# Mutations at a nanobody interface with RNA polymerase subunit Rpo6

Target, DNA-directed RNA polymerase subunit Rpo6 from TACK group archaea: MLSTYDSPSSSSDVRSSTSKILIGPPRLTSYEKARIVGARALQIALGAPILINVESEKFSSIDIAIMELESGVLPLTIRRVKPDGSWQDIPLSWLIGGIKRFKY

Starting nanobody: QVQLQESGGGLVQAGGSLRLSCAASGSTIRGMQMGWYRQAPGKQRELVAVIISDITSYADSVKGRFTISRDNAKNTVYLQMDSLRPEDTAVYYCNAINYRGGPTNYWGQGTQVTVSS

A model of the two together, with the target as the first chain:
Amino acid sequence: MLSTYDSPSSSSDVRSSTSKILIGPPRLTSYEKARIVGARALQIALGAPILINVESEKFSSIDIAIMELESGVLPLTIRRVKPDGSWQDIPLSWLIGGIKRFKY
Amino acid sequence: QVQLQESGGGLVQAGGSLRLSCAASGSTIRGMQMGWYRQAPGKQRELVAVIISDITSYADSVKGRFTISRDNAKNTVYLQMDSLRPEDTAVYYCNAINYRGGPTNYWGQGTQVTVSS
Repeated sequence: MLSTYDSPSSSSDVRSSTSKILIGPPRLTSYEKARIVGARALQIALGAPILINVESEKFSSIDIAIMELESGVLPLTIRRVKPDGSWQDIPLSWLIGGIKRFKY
Repeated sequence: QVQLQESGGGLVQAGGSLRLSCAASGSTIRGMQMGWYRQAPGKQRELVAVIISDITSYADSVKGRFTISRDNAKNTVYLQMDSLRPEDTAVYYCNAINYRGGPTNYWGQGTQVTVSS
């Protein structure tokens, strides 16, 4: 099971959007998005409370997870690792403005 | 702070179409929950459609006839209303919810839609 939980959103400088990202692009990659959505959708399916104000019965758990991610409510930290083994833990809030959809 | 301005309301014959627009200013709508509500005289305000990112949901009474969409580049949300009925007559309100920093709701002033038989 992928665990992406346990990022305190109130720690360091949450107002600085991509300024301190040292590994990878200043946005969430499609791989990272898929892992986050899958893990969150499982939590929702197992009864975790929903963090947005929607009629939950009208949506799948995957859809709710996507909506939560895009709304910026998920208190998660992403670990990025370089091939040499060095790493950075990045609060998801630093990456949420950078999610790009390809046209088509 | 986000300001919302609806436009596109008016008088239309039953079976006709209208497109409502909701122009947002003050902040980007990207990442916000956007929606349309309506209130007919003597009735409670009801949800019509909601969109977050590309995921949408509709009230049963409008499903298949109304389409919500957004254009983040124009900072605008649309409601395409087809096959209009007299029962669709209401004031239509644009709503935005920003969840970052705690949920904050924003409302437009509303635009009147009147469907004549």

The site spans the target's Leu51 to Val73 and a stretch near its C terminus. The nanobody's CDR2 loop faces helical residues, including target Asp63, Ile66, Met67 and Glu70, while CDR3 reaches target Ile52, Asn53, Ser71 to Val73, and Ile96. Numbering runs sequentially along each chain and follows no antibody scheme. All structures and binding effects described here are computed, not measured.

Every mutation is in the binder. Each candidate is built on, and compared with, the current lead, initially the starting nanobody.

## The CDR3 and CDR2 contact patches

Tyr99 to Glu replaces a CDR3 ring that packs against target Ile52, Ser71 and Val73 and hydrogen bonds to the backbone of target Asn53. Predicted affinity falls sharply, and the lead is unchanged. No reliable pose emerges, plausibly because a short, charged side chain suits this largely nonpolar patch poorly.

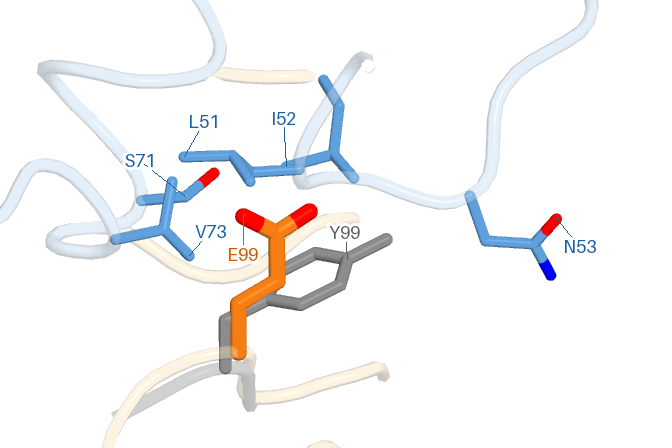
Tyr99 (gray) to Glu (orange), overlaid on the earlier pose, with target Ile52, Asn53, Ser71 and Val73 in blue. Throughout, dashed lines are the polar contacts of just the one model drawn; only those that persist from model to model count as bonds in the text.

Ile55 to Arg alters a CDR2 residue lying against target Phe59, Asp63, Ile66 and Met67. The mutation leaves a stronger predicted binder, which becomes the current lead. Arg55 forms a salt bridge with Asp63 and still packs against Ile66 and Met67, probably because its long stem covers nonpolar surface while its tip pairs with the acid. Nearby, binder Ser53 gains a hydrogen bond to target Glu70, binder Ile52 meets target Ile52, and binder Ser57 meets target Lys58.

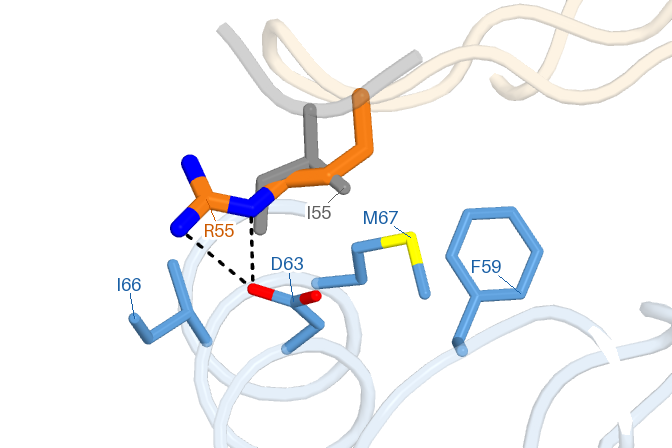
Ile55 to Arg, with target Phe59, Asp63, Ile66 and Met67.

Arg55 to Gln, Tyr58 to Phe and Tyr99 to His come together. They affect, respectively, the salt bridge to target Asp63, a residue whose backbone hydrogen bonds to target Lys58, and the ring beside target Ile52 and Val73. The model indicates a much weaker interface, so none is kept. The pose is uncertain, and the loss cannot be assigned to any one mutation.

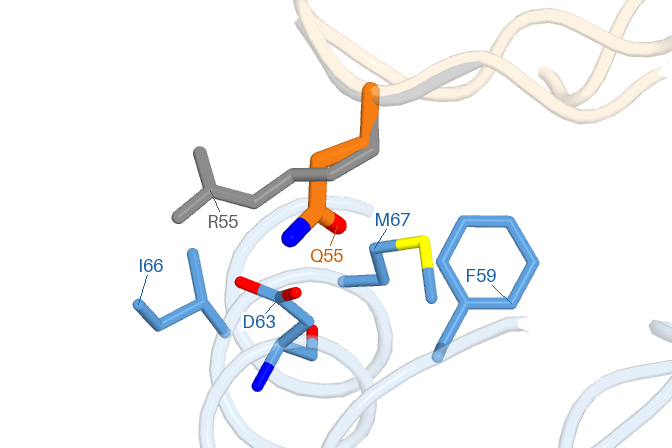
Arg55 to Gln, overlaid on the earlier pose, with target Phe59, Asp63, Ile66 and Met67.

## CDR3 and the target loops

Arg100 to His changes a residue resting on target Gly72. The modeled complex suggests far looser binding than in the current lead, which stands. His100 only grazes target Ser71, and binder Lys63 now lies near the like charge of target Lys58. Histidine may lack the reach and flexibility of arginine.

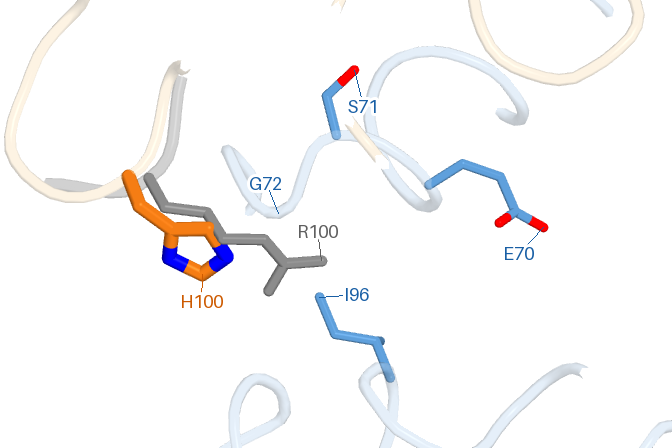
Arg100 to His, with target Glu70, Ser71, Gly72 and Ile96.

Arg100 to Tyr puts a larger ring in place of the same Gly72 contact. Predicted affinity goes down, and Arg100 stays. Tyr100 still packs on target Gly72, but the binder shifts its pose, suggesting that neither ring fits as the flexible, charged arginine does.

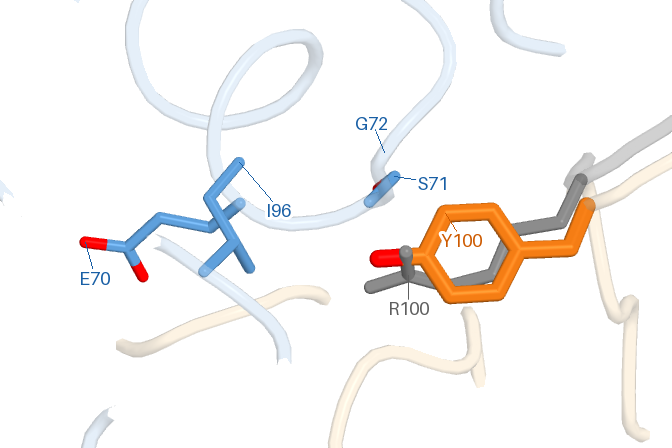
Arg100 to Tyr, with target Glu70, Ser71, Gly72 and Ile96.

Gly31 to Met, Tyr58 to Arg and Tyr99 to Arg form one candidate. Gly31, in CDR1, brushes target Glu70 and Ser71, Tyr58 makes the backbone bond to target Lys58, and Tyr99 bonds to target Asn53. The set leaves a far weaker predicted binder and is dropped. No dependable pose is found; added bulk, added charge or loss of the Tyr99 ring could each contribute.

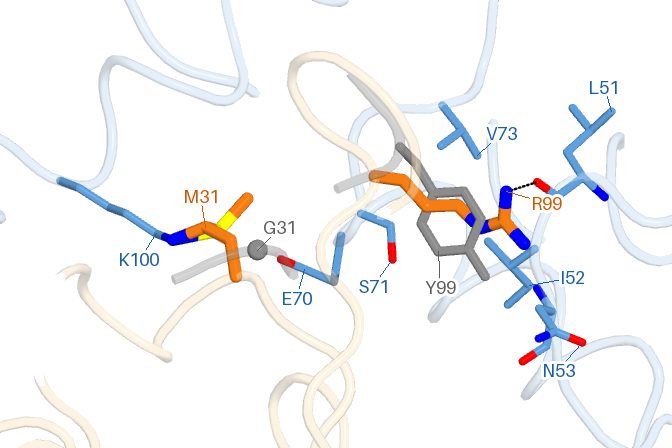
Tyr99 to Arg and Gly31 to Met, with target Ile52, Asn53, Glu70, Ser71 and Val73.

Tyr99 to Met offers a flexible, nonpolar chain in place of the ring against target Ile52 and Val73. According to the model, the interface weakens greatly, and the lead holds. The binder finds no convincing placement, so nonpolar character alone appears insufficient here.

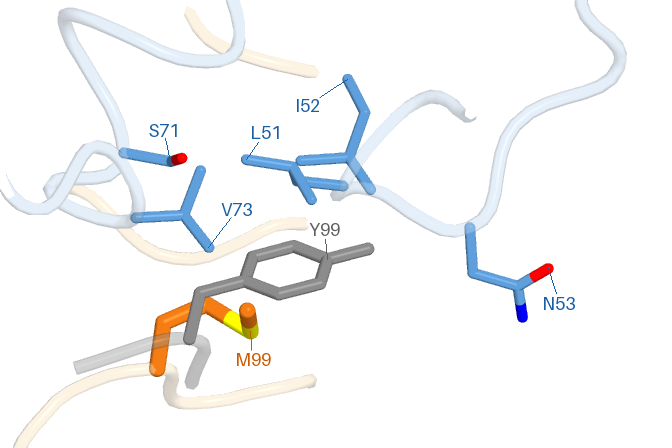
Tyr99 to Met, overlaid on the earlier pose, with target Ile52, Asn53 and Val73.

Tyr99 to Pro exchanges the same ring, and its bond to target Asn53, for a compact cyclic residue. Modeling suggests much looser binding, and the mutation is discarded. The pose is again unresolved. Proline lacks tyrosine's reach and hydroxyl, and may also distort CDR3.

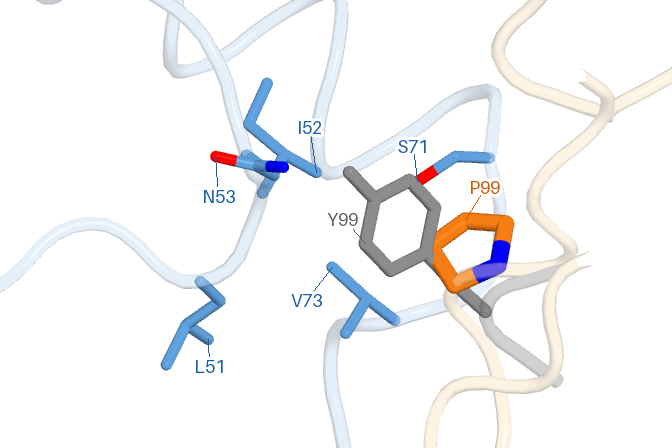
Tyr99 to Pro, overlaid on the earlier pose, with target Ile52, Asn53 and Val73.

## CDR2 and the neighboring loops

Ile52 to Leu reshapes a CDR2 side chain that touches target Ile52 and Met67. Predicted affinity rises, and this candidate becomes the current lead, with Arg55 retained. Leu52 keeps those contacts and adds target Ser71. Branching farther from the backbone probably fits this nonpolar spot more closely.

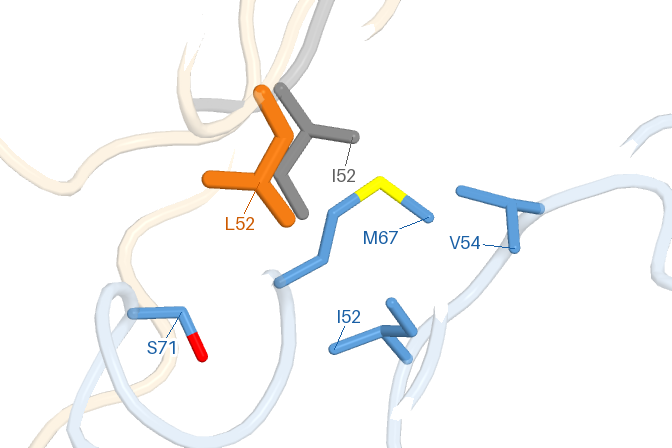
Binder Ile52 to Leu, with target Ile52, Val54, Met67 and Ser71.

Ile97 to Leu makes the same exchange in CDR3, at a residue with only glancing contact to target Asn53. It leaves a much weaker predicted binder and is not adopted. No trustworthy pose results, and so slight a contact does not explain the size of the loss.

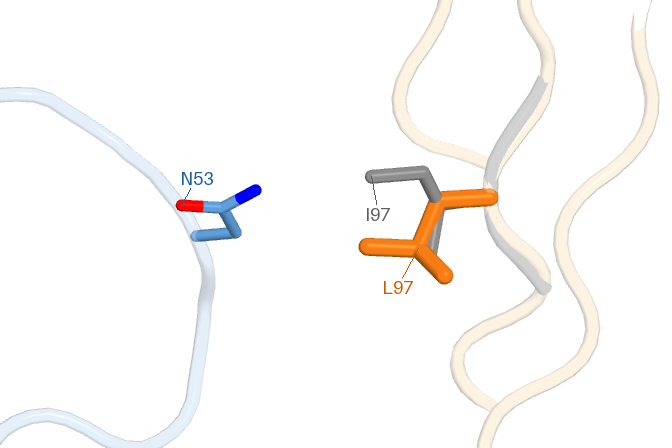
Ile97 to Leu, overlaid on the earlier pose, with target Asn53.

Arg30 to Glu, Ser53 to Ala and Thr104 to Arg are combined. Arg30 and Thr104 have no consistent target contact, while Ser53 packs on target Met67 and Glu70 and hydrogen bonds to the latter. The model reports a stronger interface, and all three enter the current lead. Ala53 gives up the hydrogen bond but extends its packing to target Ile66; Glu30 skims target Gly98, and Arg104 makes no lasting contact. Closer nonpolar packing is a possible cause, although no mutation is tested alone.

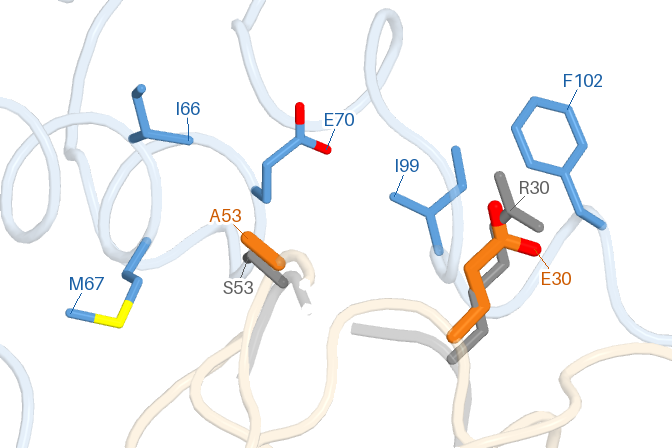
Ser53 to Ala and Arg30 to Glu, with target Ile66, Met67, Glu70, Ile99 and Phe102.

Arg55 to Leu replaces the residue that pairs with target Asp63 and packs against Phe59, Ile66 and Met67. The modeled complex suggests far looser binding, so Arg55 remains. The pose moves, Leu55 holds no steady contact, and binder Leu52 loses target Ile52. Removal of the salt bridge probably contributes, but uncharged isoleucine sat here in the starting complex, so shape or the intervening mutations may matter too.

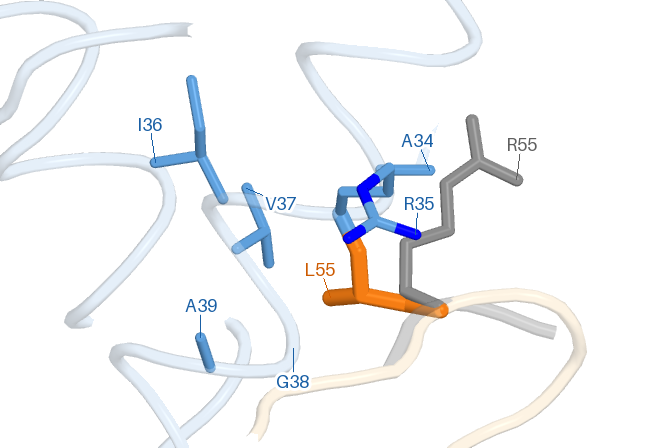
Arg55 to Leu, with the earlier binder overlaid on the variant's pose and target Ala34 to Ala39 drawn.

## The surface around target Ile52 and Asn53

Ser27 to Pro, Tyr58 to Ile and Tyr99 to Phe are made together. Ser27 has no stable contact, Tyr58 bonds through its backbone to target Lys58, and Tyr99 lies on target Ile52, Ser71 and Val73 while bonding to Asn53. Predicted affinity drops steeply, and the lead is unchanged. No clear pose emerges. Phenylalanine lacks the hydroxyl that presumably bonds to Asn53, but the accompanying mutations prevent a firm attribution.

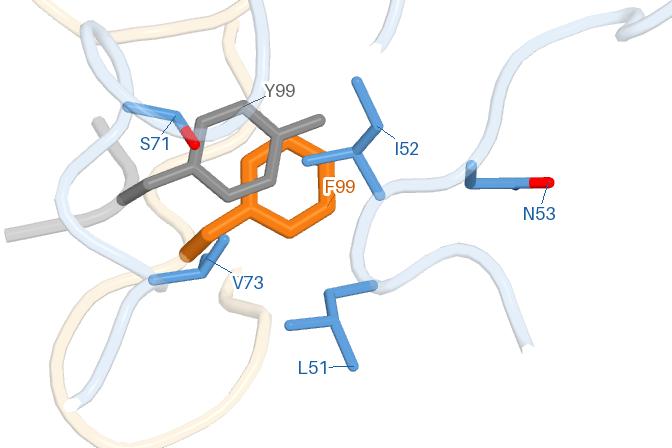
Tyr99 to Phe, with target Ile52, Asn53, Ser71 and Val73.

Ile97 to Ser places a small polar residue at the marginal contact with target Asn53. This leaves a far weaker predicted binder, without a reliable pose, and Ile97 stays. Taken with the leucine result, it suggests that isoleucine's particular shape may support the conformation of CDR3.

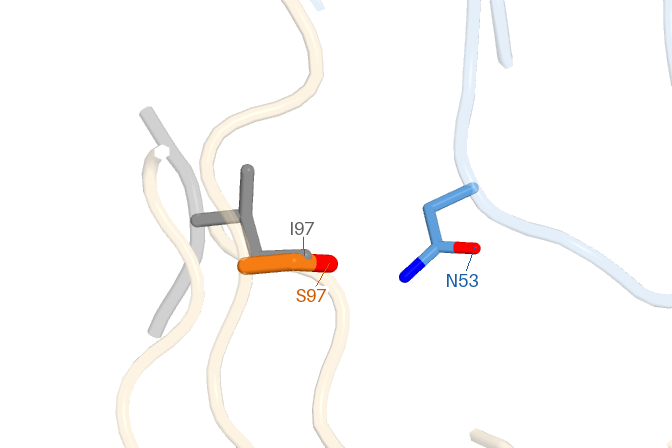
Ile97 to Ser, with target Asn53.

Leu52 to Gln introduces an amide where leucine packs against target Ile52, Met67 and Ser71. The model shows a greatly weakened interface, and Leu52 is retained. The binder's placement becomes uncertain, likely because a polar group is costly to bury between isoleucine and methionine.

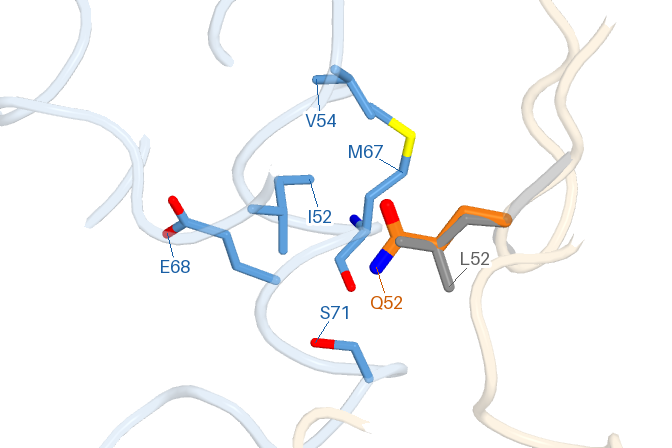
Leu52 to Gln, overlaid on the earlier pose, with target Ile52, Val54, Met67 and Ser71.

Tyr99 to Glu recurs on the current lead, where the ring still contacts target Ile52, Asn53, Ser71 and Val73. Modeling suggests much looser binding, and the lead stands. As before, no pose is dependable; the mutations adopted since do not appear to compensate for the tyrosine.

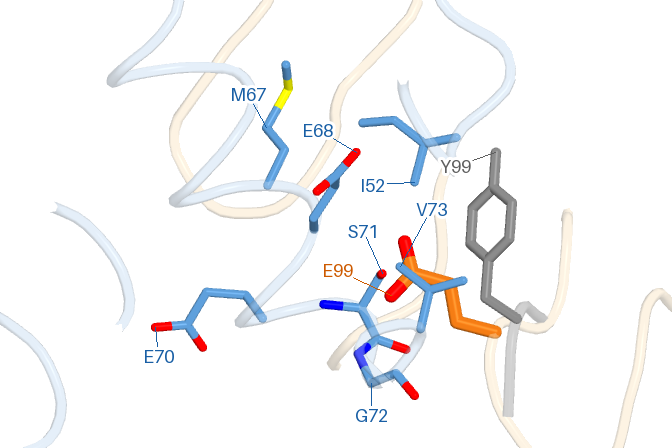
Tyr99 to Glu, overlaid on the earlier pose, with target Ile52, Glu70, Ser71 and Val73.

Tyr99 to Ile sets a branched, nonpolar side chain at the ring's contact with target Ile52 and Val73. Predicted affinity is far lower, and the candidate is set aside. Its pose is unresolved. Like methionine, isoleucine offers neither a flat ring nor a side-chain hydrogen bond, which may explain the loss.

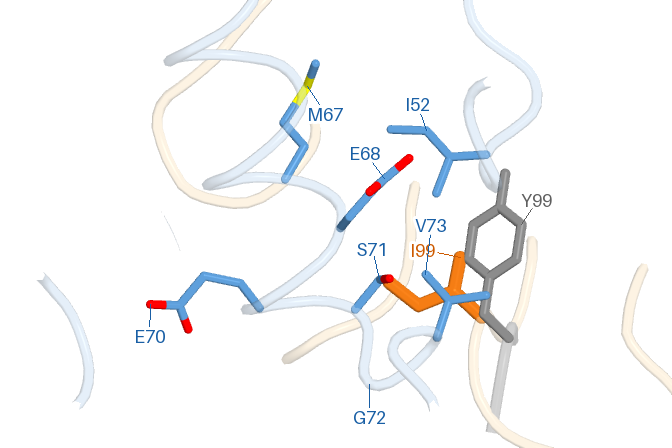
Tyr99 to Ile, overlaid on the earlier pose, with target Ile52, Met67, Ser71 and Val73.

Tyr99 to Gln substitutes a neutral amide for the ring that bonds to target Asn53. It leaves a much weaker predicted binder, and Tyr99 is kept. No credible pose forms, suggesting that hydrogen-bonding capacity without tyrosine's reach and packing surface is also insufficient.

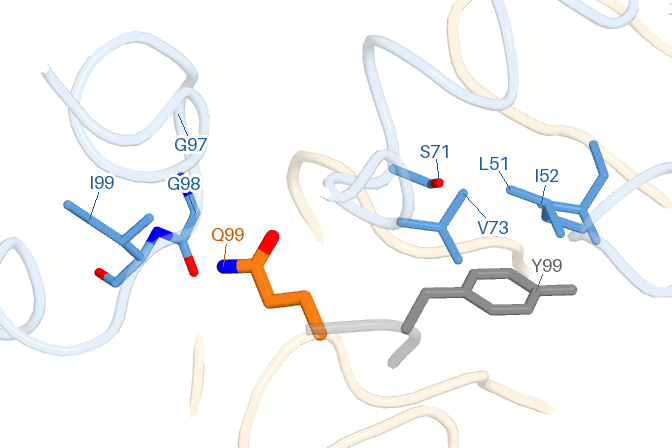
Tyr99 to Gln, overlaid on the earlier pose, with target Ile52, Ser71 and Val73.

## The interface as a whole

The best design carries Arg30 to Glu, Ile52 to Leu, Ser53 to Ala, Ile55 to Arg and Thr104 to Arg. Its interface is modeled with confidence, and its predicted binding is far better than that of the starting nanobody.

Final sequence: QVQLQESGGGLVQAGGSLRLSCAASGSTIEGMQMGWYRQAPGKQRELVAVILADRTSYADSVKGRFTISRDNAKNTVYLQMDSLRPEDTAVYYCNAINYRGGPRNYWGQGTQVTVSS

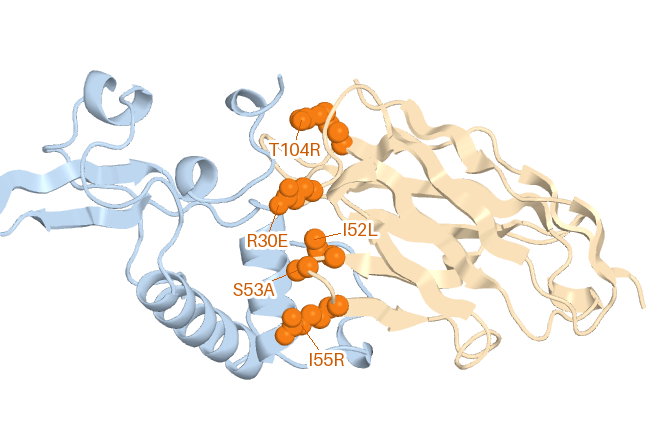
The final complex, with the target in pale blue, the binder in pale orange and the mutated side chains as orange spheres.

In CDR2, the predictions favor leucine at binder position 52 against target Ile52, Met67 and Ser71, and arginine at 55, combining packing on the helix with a salt bridge to target Asp63. Alanine fits at 53, although its own contribution is not isolated. The model also shows binder Gln33 bonding to the backbone of target Asn53, while binder Ser57, the Tyr58 backbone and a salt bridge from Asp60 engage target Lys58.

In CDR3, the predictions favor tyrosine at 99, which supplies both a ring for target Ile52, Ser71 and Val73 and a hydrogen bond to Asn53. They also favor arginine at 100, against target Gly72 and Ile96, and isoleucine at 97 despite its slight contact. They argue against glutamine at 52, leucine at 55, histidine or tyrosine at 100, leucine or serine at 97, and every tested replacement of Tyr99, although histidine, arginine and phenylalanine appear there only alongside other mutations.